# Binder replacements against a guanylate kinase-like domain

The target was a guanylate kinase-like domain-containing protein from Eubacteriales.

Target sequence: MLKNLYLICGKSGSGKTWIVDKLHNEYNYKVLKSYTTRPKRHPSDNDHIYVSLSNYYIDKENDGIAADTYFNKNFYWSRHAQLLESELYVIDKKGIETLVSSENIDRKFVVIYIKCSEEKRIEHMRMRGDKQKDIYERLSNDEKEFVGIEHFADFIVNGNYDEKWQTVKNIIDKCEKVS

Starting binder: MDELKKIAEKVLDEYLKKEGYKLDEAIEFNPFENDPFIYVSFFAEKDGKLYMGKMKVDKEGNYEVKIYEV

Modelled complex:
């Protein structure tokens, strides 16, 4: 298991999930799968652990939530136990701020921001079939969400997908080799 | 932007030499569109230890840096 938990963030359409999936498939890194109250969109939708609203409040009452966010009338959250079992975590800026400010987490974090131009992000969202209105809503939300992330992140990663993936792998390798 | 990148390279090199680090790798130069500054993420060595850091540099050579032992 890696020494650090790598917190991977980026705006919608940045390729952050693709990079993390690539790393998982090639190197078997353990990827945190967050809980959500959002229903599955399709039977093949396995991006999250799909649970009820009562599960959210049980976790919250038991002080078991590591980070959470409320988006489009649904909760998304991780449990403290998942932080100890995971190596990669795709998470938003608000969630990162919660984790790094917490005194109760026995895990070291490395924050990696996946940078991607607005033009390429729009292209990616269109290619996956997002409607124009939904794309603009995501762009607006991301601008508010990621204000100041460049100052906050430990690494800012840019380039094409192959360059990004390899840079993230190199960061992990260097951080994990330190004795 | 090329001018800003050259400034950042010089400022990072001068900072690392002054503080006793050896540059291991500069990971990215990430200019912000419409902003007068650039970020550089890097690894550096000092006294047999590896450090990771990030430097923000403006066109006048002013900088801010965060650096931690890895």
């Amino acid at each position: 298991m890696l020494k650090n938990l790598y917190l991977i963030c980026g705006k919608s359409g940045s390729g952050k999930t693709w990079i993390v999936d690539k790393l998982h498939n090639e190197y078997n890194y353990k990827v945190l799968k967050s809980y959500t109250t959002r229903p599955k969109r399709h039977p093949s939708d396995n991006d999250h652990i799909y649970v009820s609203l009562s599960n959210y409040y049980i976790d919250k009452e038991n002080d078991g939530i590591a980070a959470d966010t409320y988006f489009n009338k649904n909760f998304y959250w991780s449990r403290h136990a998942q932080l100890l079992e995971s190596e990669l975590y795709v998470i938003d800026k608000k969630g990162i701020e919660t984790l790094v400010s917490s005194e109760n987490i026995d895990r070291k974090f490395v924050v990696i921001y996946i940078k991607c131009s607005e033009e390429k992000r729009i292209e990616h969202m269109r290619m996956r079939g997002d409607k124009q209105k939904d794309i603009y809503e995501r762009l607006s939300n991301d601008e508010k969400e990621f204000v100041g992330i460049e100052h906050f992140a430990d690494f800012i990663v840019n380039g094409n997908y192959d360059e990004k993936w390899q840079t993230v792998k190199n960061i992990i390798d260097k951080c994990e080799k330190v004795s | 932007m090329d001018e800003l990148k050259k400034i950042a390279e010089k400022v990072l090199d001068e900072y690392l030499k002054k503080e006793g680090y050896k540059l291991d790798e500069a990971i990215e130069f990430n200019p912000f569109e419409n902003d007068p500054f650039i970020y550089v993420s890097f690894f550096a060595e000092k006294d047999g230890k590896l450090y990771m850091g990030k430097m923000k540099v403006d066109k006048e050579g002013n900088y801010e840096v965060k650096i931690y032992e890895v």

All structures and effects were computed rather than measured, with each effect resting on how a prediction model rated the interface.

## The surface around target Glu150 and Ile156

In trial 1, the predicted effect of F32S on binding was strongly positive. The binder's loop residue Phe32 had rested against target Glu150, and serine hydrogen-bonded to it instead. A small hydroxyl probably suited this acidic neighbour better than a nonpolar ring. Binder Glu28 and Ser41 also gained hydrogen bonds to the target backbone at Asn158 and Asp154, respectively. This design became the reference.

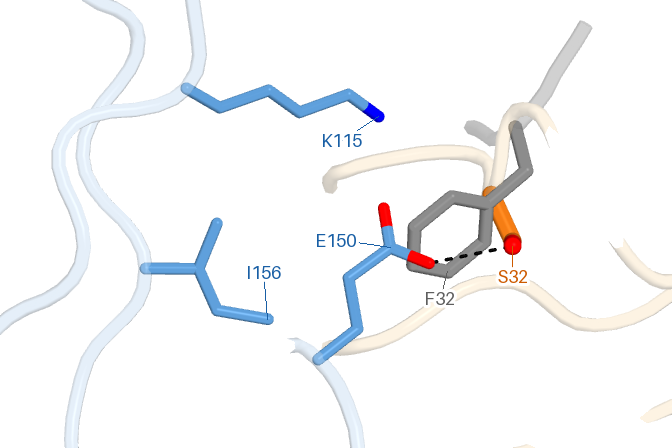
F32S is shown with target Lys115, Glu150 and Ile156, with the old side chain gray, the new one orange and target residues blue. The close-ups each come from a single predicted structure, whose polar contacts are dashed; a bond that most other predictions lack is treated as absent in the text.

In trial 2, introducing E28D/N30A into the binder's first strand left predicted affinity about the same. Asp28 kept the hydrogen bond to the backbone of target Asn158 and added one at Gly159. Binder Ala30 lost the bond to the backbone of target Ile156 but lay against Ile156 and Asn158. Gains and losses may have balanced, and the reference was unchanged.

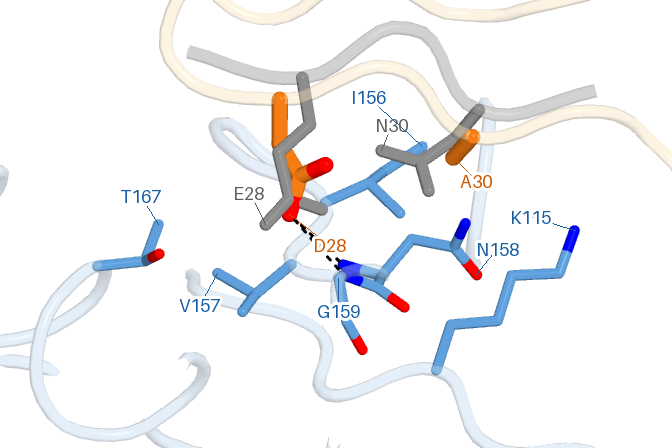
E28D/N30A is shown with target Lys115, Ile156 through Gly159, and Thr167.

Trial 3 evaluated N30A/K54A, and this binder was predicted to bind more weakly than the reference. Lys54, on the binder's third strand, had hydrogen-bonded to the target backbone at Glu150, His151 and Ala153, whereas alanine only grazed Ala153 and Asp154. N30A again removed the bond to target Ile156. Because N30A had been tolerated alongside E28D, losing the lysine was the likelier cause.

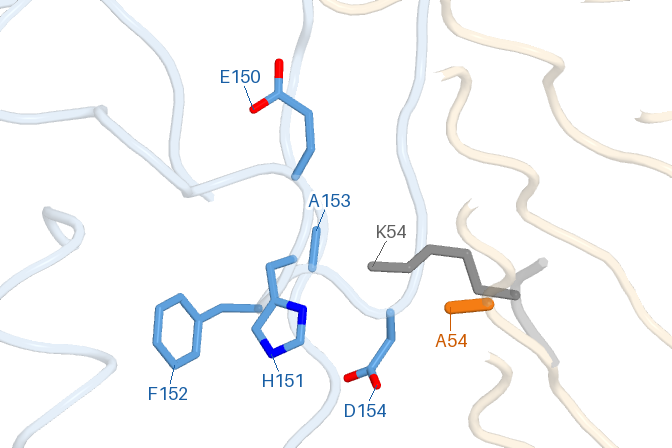
K54A is shown with target Glu150 through Asp154.

For S32Y/Y39R/M52G, in trial 4, modelled binding was much lower. Binder Tyr32 contacted target Lys115 and Asn158 instead of Glu150. Arg39, on the binder's second strand, formed a salt bridge with target Glu150, but sat near the like-charged Lys115 and lost the tyrosine's contacts with His151 and Ile156. Binder Gly52 gave up most of the methionine's contact with target Phe155. Lost nonpolar packing may have outweighed the new polar contacts.

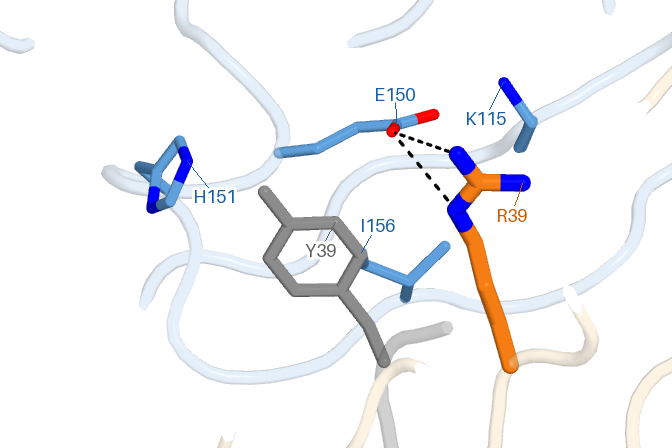
Y39R is shown with target Lys115, Glu150, His151 and Ile156.

## The binder's sheet over target Phe155 and its neighbours

In trial 5, the computed effect of S32D/F43Y was strongly negative. No reliable binding arrangement emerged, so only the earlier contacts offered clues. Binder Phe43 had nestled among target Phe155, Ile171, Lys174 and Cys175, where an added hydroxyl could be costly to bury. Binder Asp32 might also have repelled target Glu150.

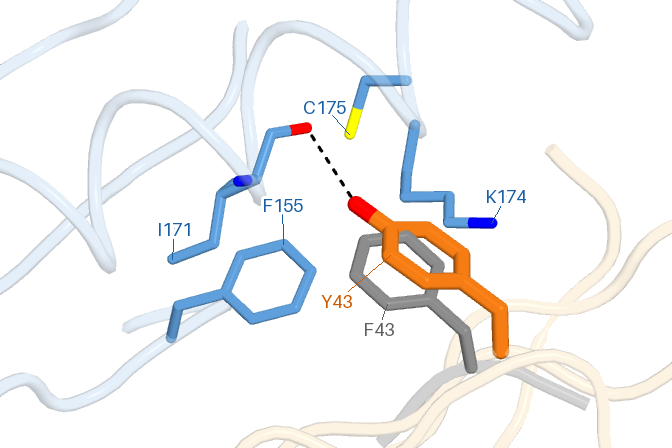
F43Y is shown with target Phe155, Ile171, Lys174 and Cys175.

Introducing E28W/S41V/V70D in trial 6 sharply lowered predicted affinity, and the binder could not be placed with confidence. In the reference, binder Glu28 and Ser41 had hydrogen-bonded to the target backbone, while the terminal Val70 touched target Cys175. Making two polar positions nonpolar and a nonpolar one charged could have upset any of these contacts.

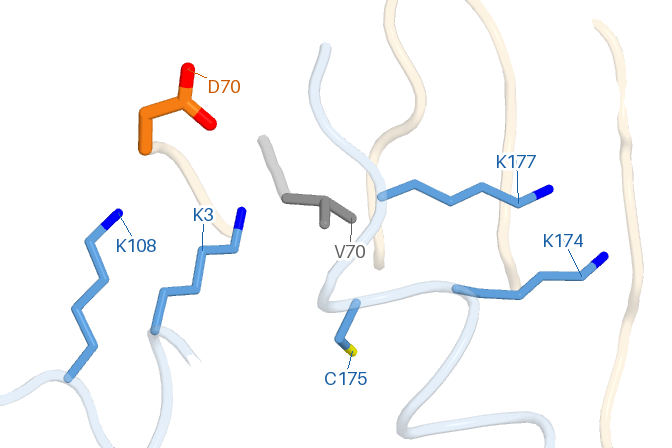
V70D, with the variant laid onto the earlier design's pose, is shown with target Lys108, Lys174, Cys175 and Lys177.

Trial 7 evaluated N30F/K56L/E64L, which was expected to bind far more weakly than the reference. Its position on the target was uncertain. Binder Asn30 had hydrogen-bonded to target Ile156, while binder Lys56 and Glu64 only brushed target His151. Alanine had been tolerated at position 30 without that bond, so phenylalanine's bulk was a possible cause, as were the two new leucines.

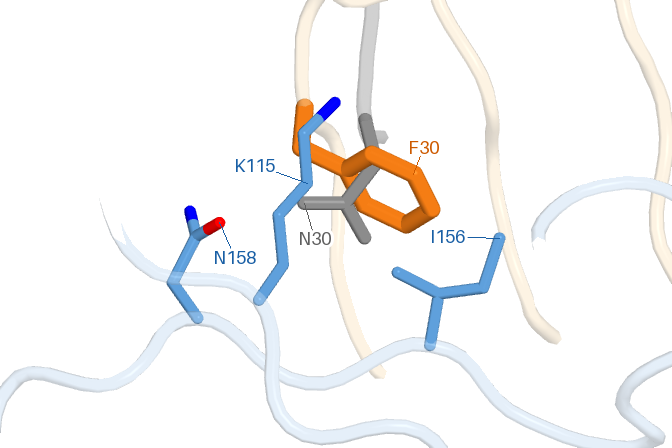
N30F is shown with target Lys115, Ile156 and Asn158.

For E28A/L50F/K54R, in trial 8, predicted binding was lower. Binder Ala28 lost the glutamate's contacts with target Val157 and Asn158, and nearby binder Ile27 and Asn30 also lost contacts. On the binder's third strand, Arg54 preserved the lysine's hydrogen bonds, and Phe50 lay against target Lys174 and Lys177. This pattern suggested a loosened first strand.

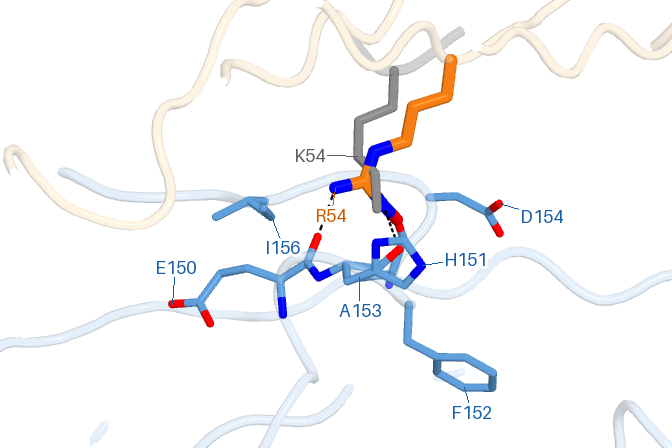
K54R is shown with target Glu150 through Asp154, and Ile156.

In trial 9, the modelled effect of Y39E/L50D was strongly negative, and no dependable complex was obtained. Binder Tyr39 had covered target Glu150, His151 and Ile156, and binder Leu50 had leaned on target Lys174. Both replacements removed nonpolar surface, and the new glutamate may have been repelled by target Glu150.

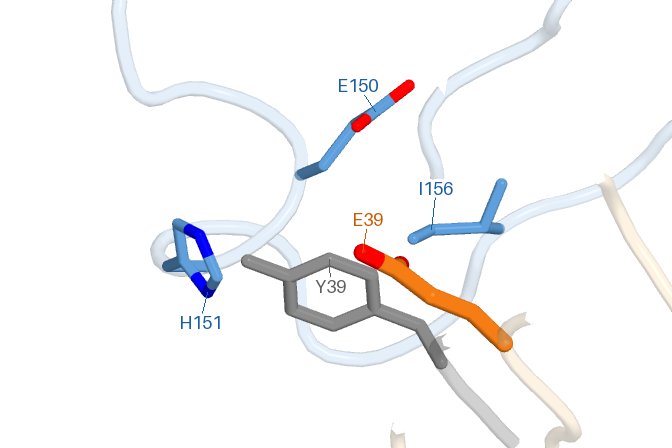
Y39E is shown with target Glu150, His151 and Ile156.

Introducing E33P/Y39F in trial 10 greatly lowered computed affinity. Binder Phe39 kept the tyrosine's contacts, and binder Glu33 had scarcely reached the target, so local contacts did not explain the drop. Proline may have distorted the loop, since binder Glu28 lost its hold on target Val157 and Asn158, but a role for the missing hydroxyl was not excluded.

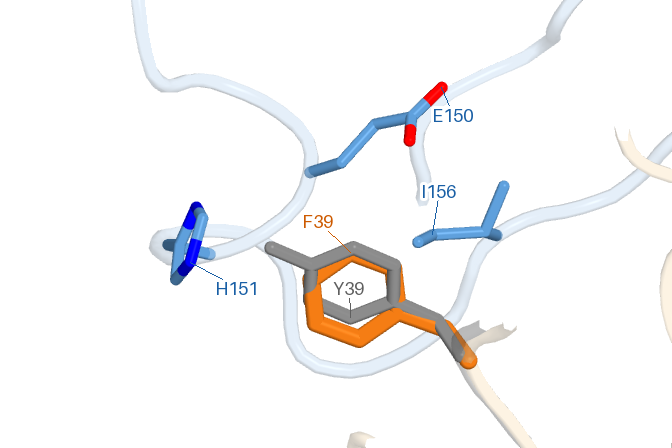
Y39F is shown with target Glu150, His151 and Ile156.

## The sheet edges near target Asn158 and Asp154

Trial 11 evaluated E28D/N30A/Y68R, and this binder was predicted to bind more strongly than the reference. Tyr68, on the binder's fourth strand, had made no lasting target contact. Arginine formed a salt bridge with target Asp154 and a hydrogen bond to the backbone of Phe109. Binder Asp28 and Ala30 both contacted target Asn158. Since E28D/N30A alone had been neutral, the gain pointed to Y68R, whose long, positive side chain appeared to suit this acidic edge. All three replacements entered the reference.

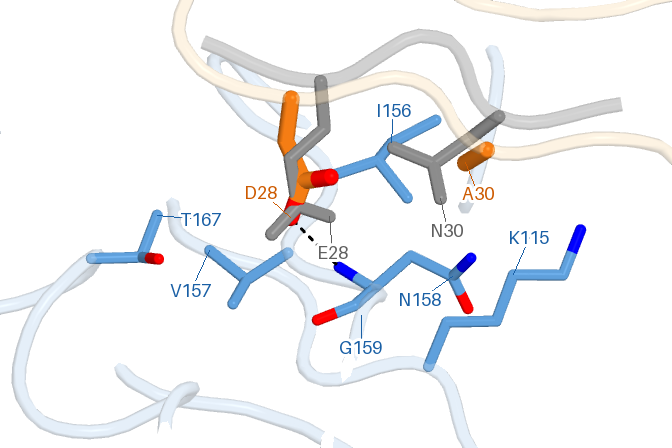
E28D/N30A is shown with target Lys115, Ile156 through Gly159, and Thr167.

For P31W/E64T, in trial 12, predicted binding was higher. The backbone of binder loop residue 31 switched its hydrogen bond from target Lys115 to Asn160, and binder Asp35 gained a salt bridge with target Lys115. Binder Thr64 lost only a marginal contact with target His151. A rearranged loop may have helped, even though binder Glu33 now approached the like-charged target Glu119. Both replacements were carried into the reference, their separate contributions unresolved.

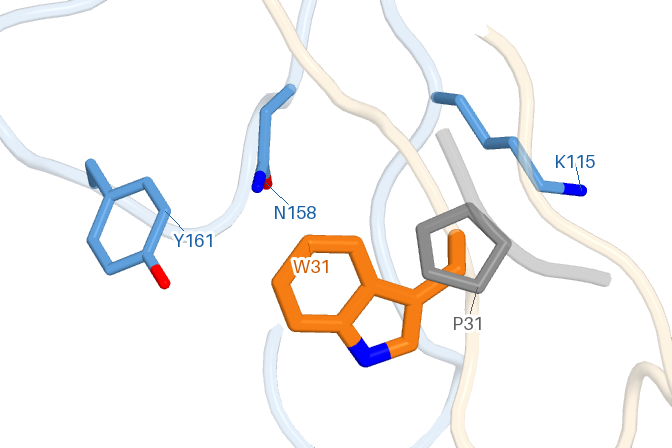
P31W is shown with target Lys115, Asn158 and Tyr161.

## The target helix at Lys174 and the adjoining surface

In trial 13, the predicted effect of I27V/D28N was roughly neutral. Binder Val27 still touched target Ile171 and traded Lys174 for Thr167. Binder Asn28 kept the bond to the backbone of target Asn158, suggesting that hydrogen bonding mattered more than charge there. The reference was retained.

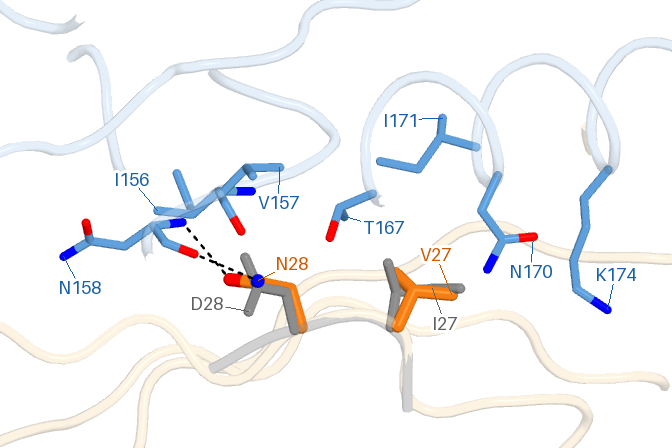
I27V/D28N is shown with target Val157, Asn158, Thr167, Ile171 and Lys174.

Introducing E25L/G53K in trial 14 steeply lowered modelled affinity. Leu25, on the binder's first strand, still touched target Lys174 but lost the salt bridge to it and the hydrogen bond to Asn170. Binder Lys53 found no stable target partner, and the binder shifted. Either the lost polar contacts or the bulk added in place of glycine could have been responsible.

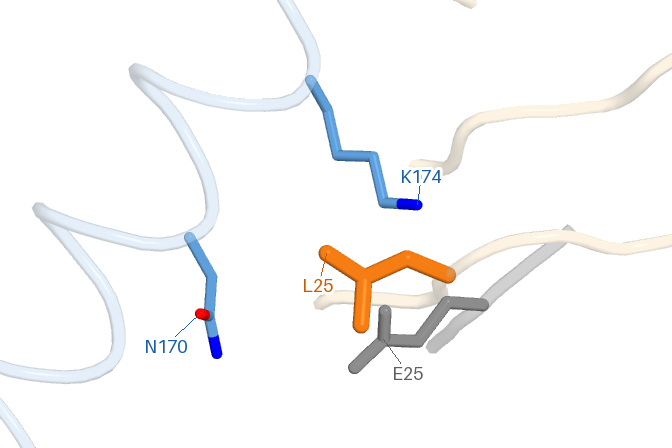
E25L is shown with target Asn170 and Lys174.

Trial 15 evaluated E25H/I27L/M52I, which was predicted to bind far more weakly than the reference. Binder His25 lost hold of target Asn170 and Lys174, while binder Leu27 exchanged target Lys174 for Phe155. Binder Ile52 stayed against target Asp154 and Phe155 but no longer reached Val110. Losing binder Glu25 again accompanied a large drop, although it was never tested alone.

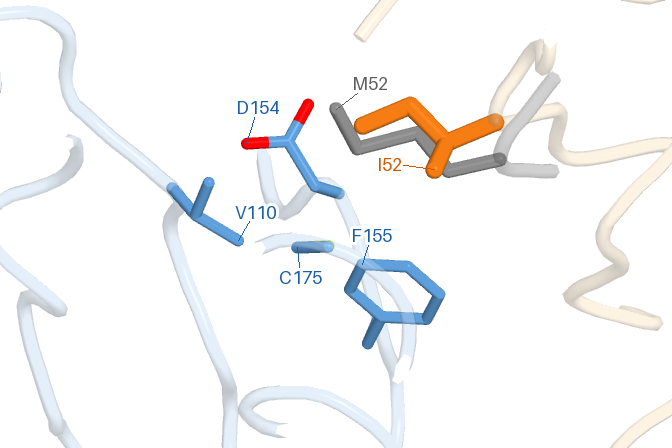
M52I is shown with target Val110, Asp154, Phe155 and Cys175.

For Y39D/R68M, in trial 16, computed binding was lower. Binder Asp39 formed a salt bridge with target Lys115 but put a negative charge beside Glu150, to which the tyrosine had hydrogen-bonded in this reference. Binder Met68 lost the arginine's bonds to target Phe109 and Asp154. Both changes plausibly worsened the charge match.

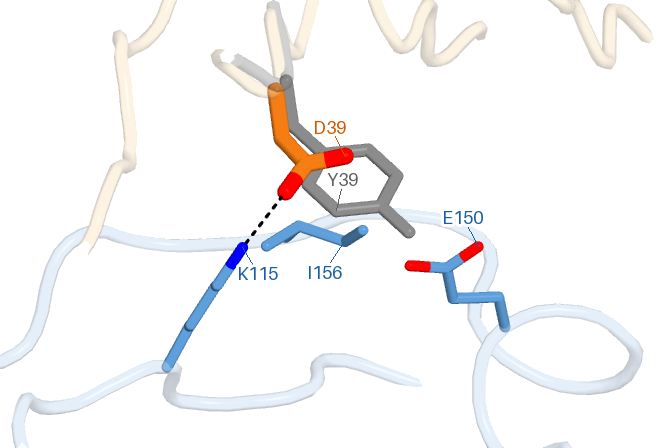
Y39D is shown with target Lys115, Glu150 and Ile156.

In trial 17, the predicted effect of F43M/M52F was strongly negative, leaving the binder's placement unresolved. Binder Phe43 and Met52 had both pressed against target Phe155. The swap preserved their combined hydrophobicity, so side-chain shape at one or both sites probably mattered.

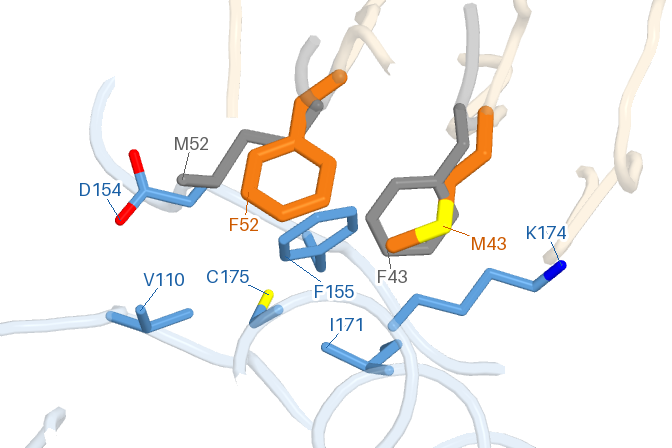
F43M/M52F is shown with target Val110, Asp154, Phe155, Ile171, Lys174 and Cys175.

## The whole interface

The best design came from trial 12 and carried E28D/N30A/P31W/F32S/E64T/Y68R. It was predicted to bind far better than the starting binder, with a confidently modelled interface.

Final binder: MDELKKIAEKVLDEYLKKEGYKLDEAIDFAWSENDPFIYVSFFAEKDGKLYMGKMKVDKEGNYTVKIREV

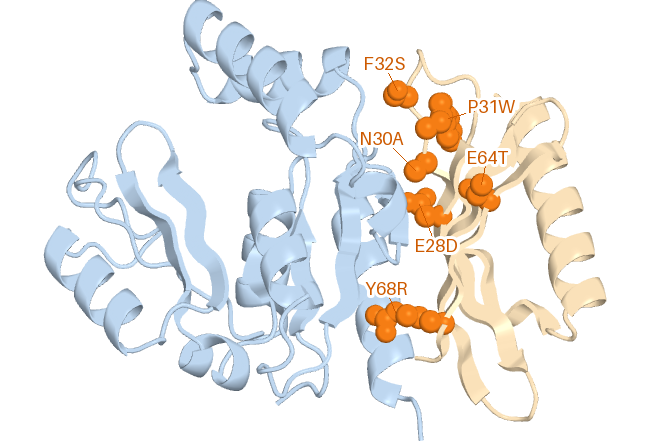
The final complex is shown with the target pale blue, the binder pale orange and side chains that differ from the start as orange spheres.

Because most replacements were tested in groups, preferences at single positions remained largely inferences. The predictions favored a closely fitted nonpolar centre, with binder Phe43 and Met52 over target Phe155, isoleucine or valine at binder position 27 against target Ile171, and binder Tyr39 across target Glu150 and Ile156.

Around that centre, they favored matched polar groups on the binder: Glu25 for target Asn170 and Lys174, Arg68 for target Asp154, Lys54 for the target backbone at Glu150, His151 and Ala153, and a hydrogen-bonding side chain at position 28 for target Asn158. Binder position 30 accepted asparagine or alanine, position 31 accommodated tryptophan, and position 32 fared best with serine. The predictions argued against acidic side chains facing target Glu150, loss of the binder's charged anchors, and reshaping of the nonpolar centre.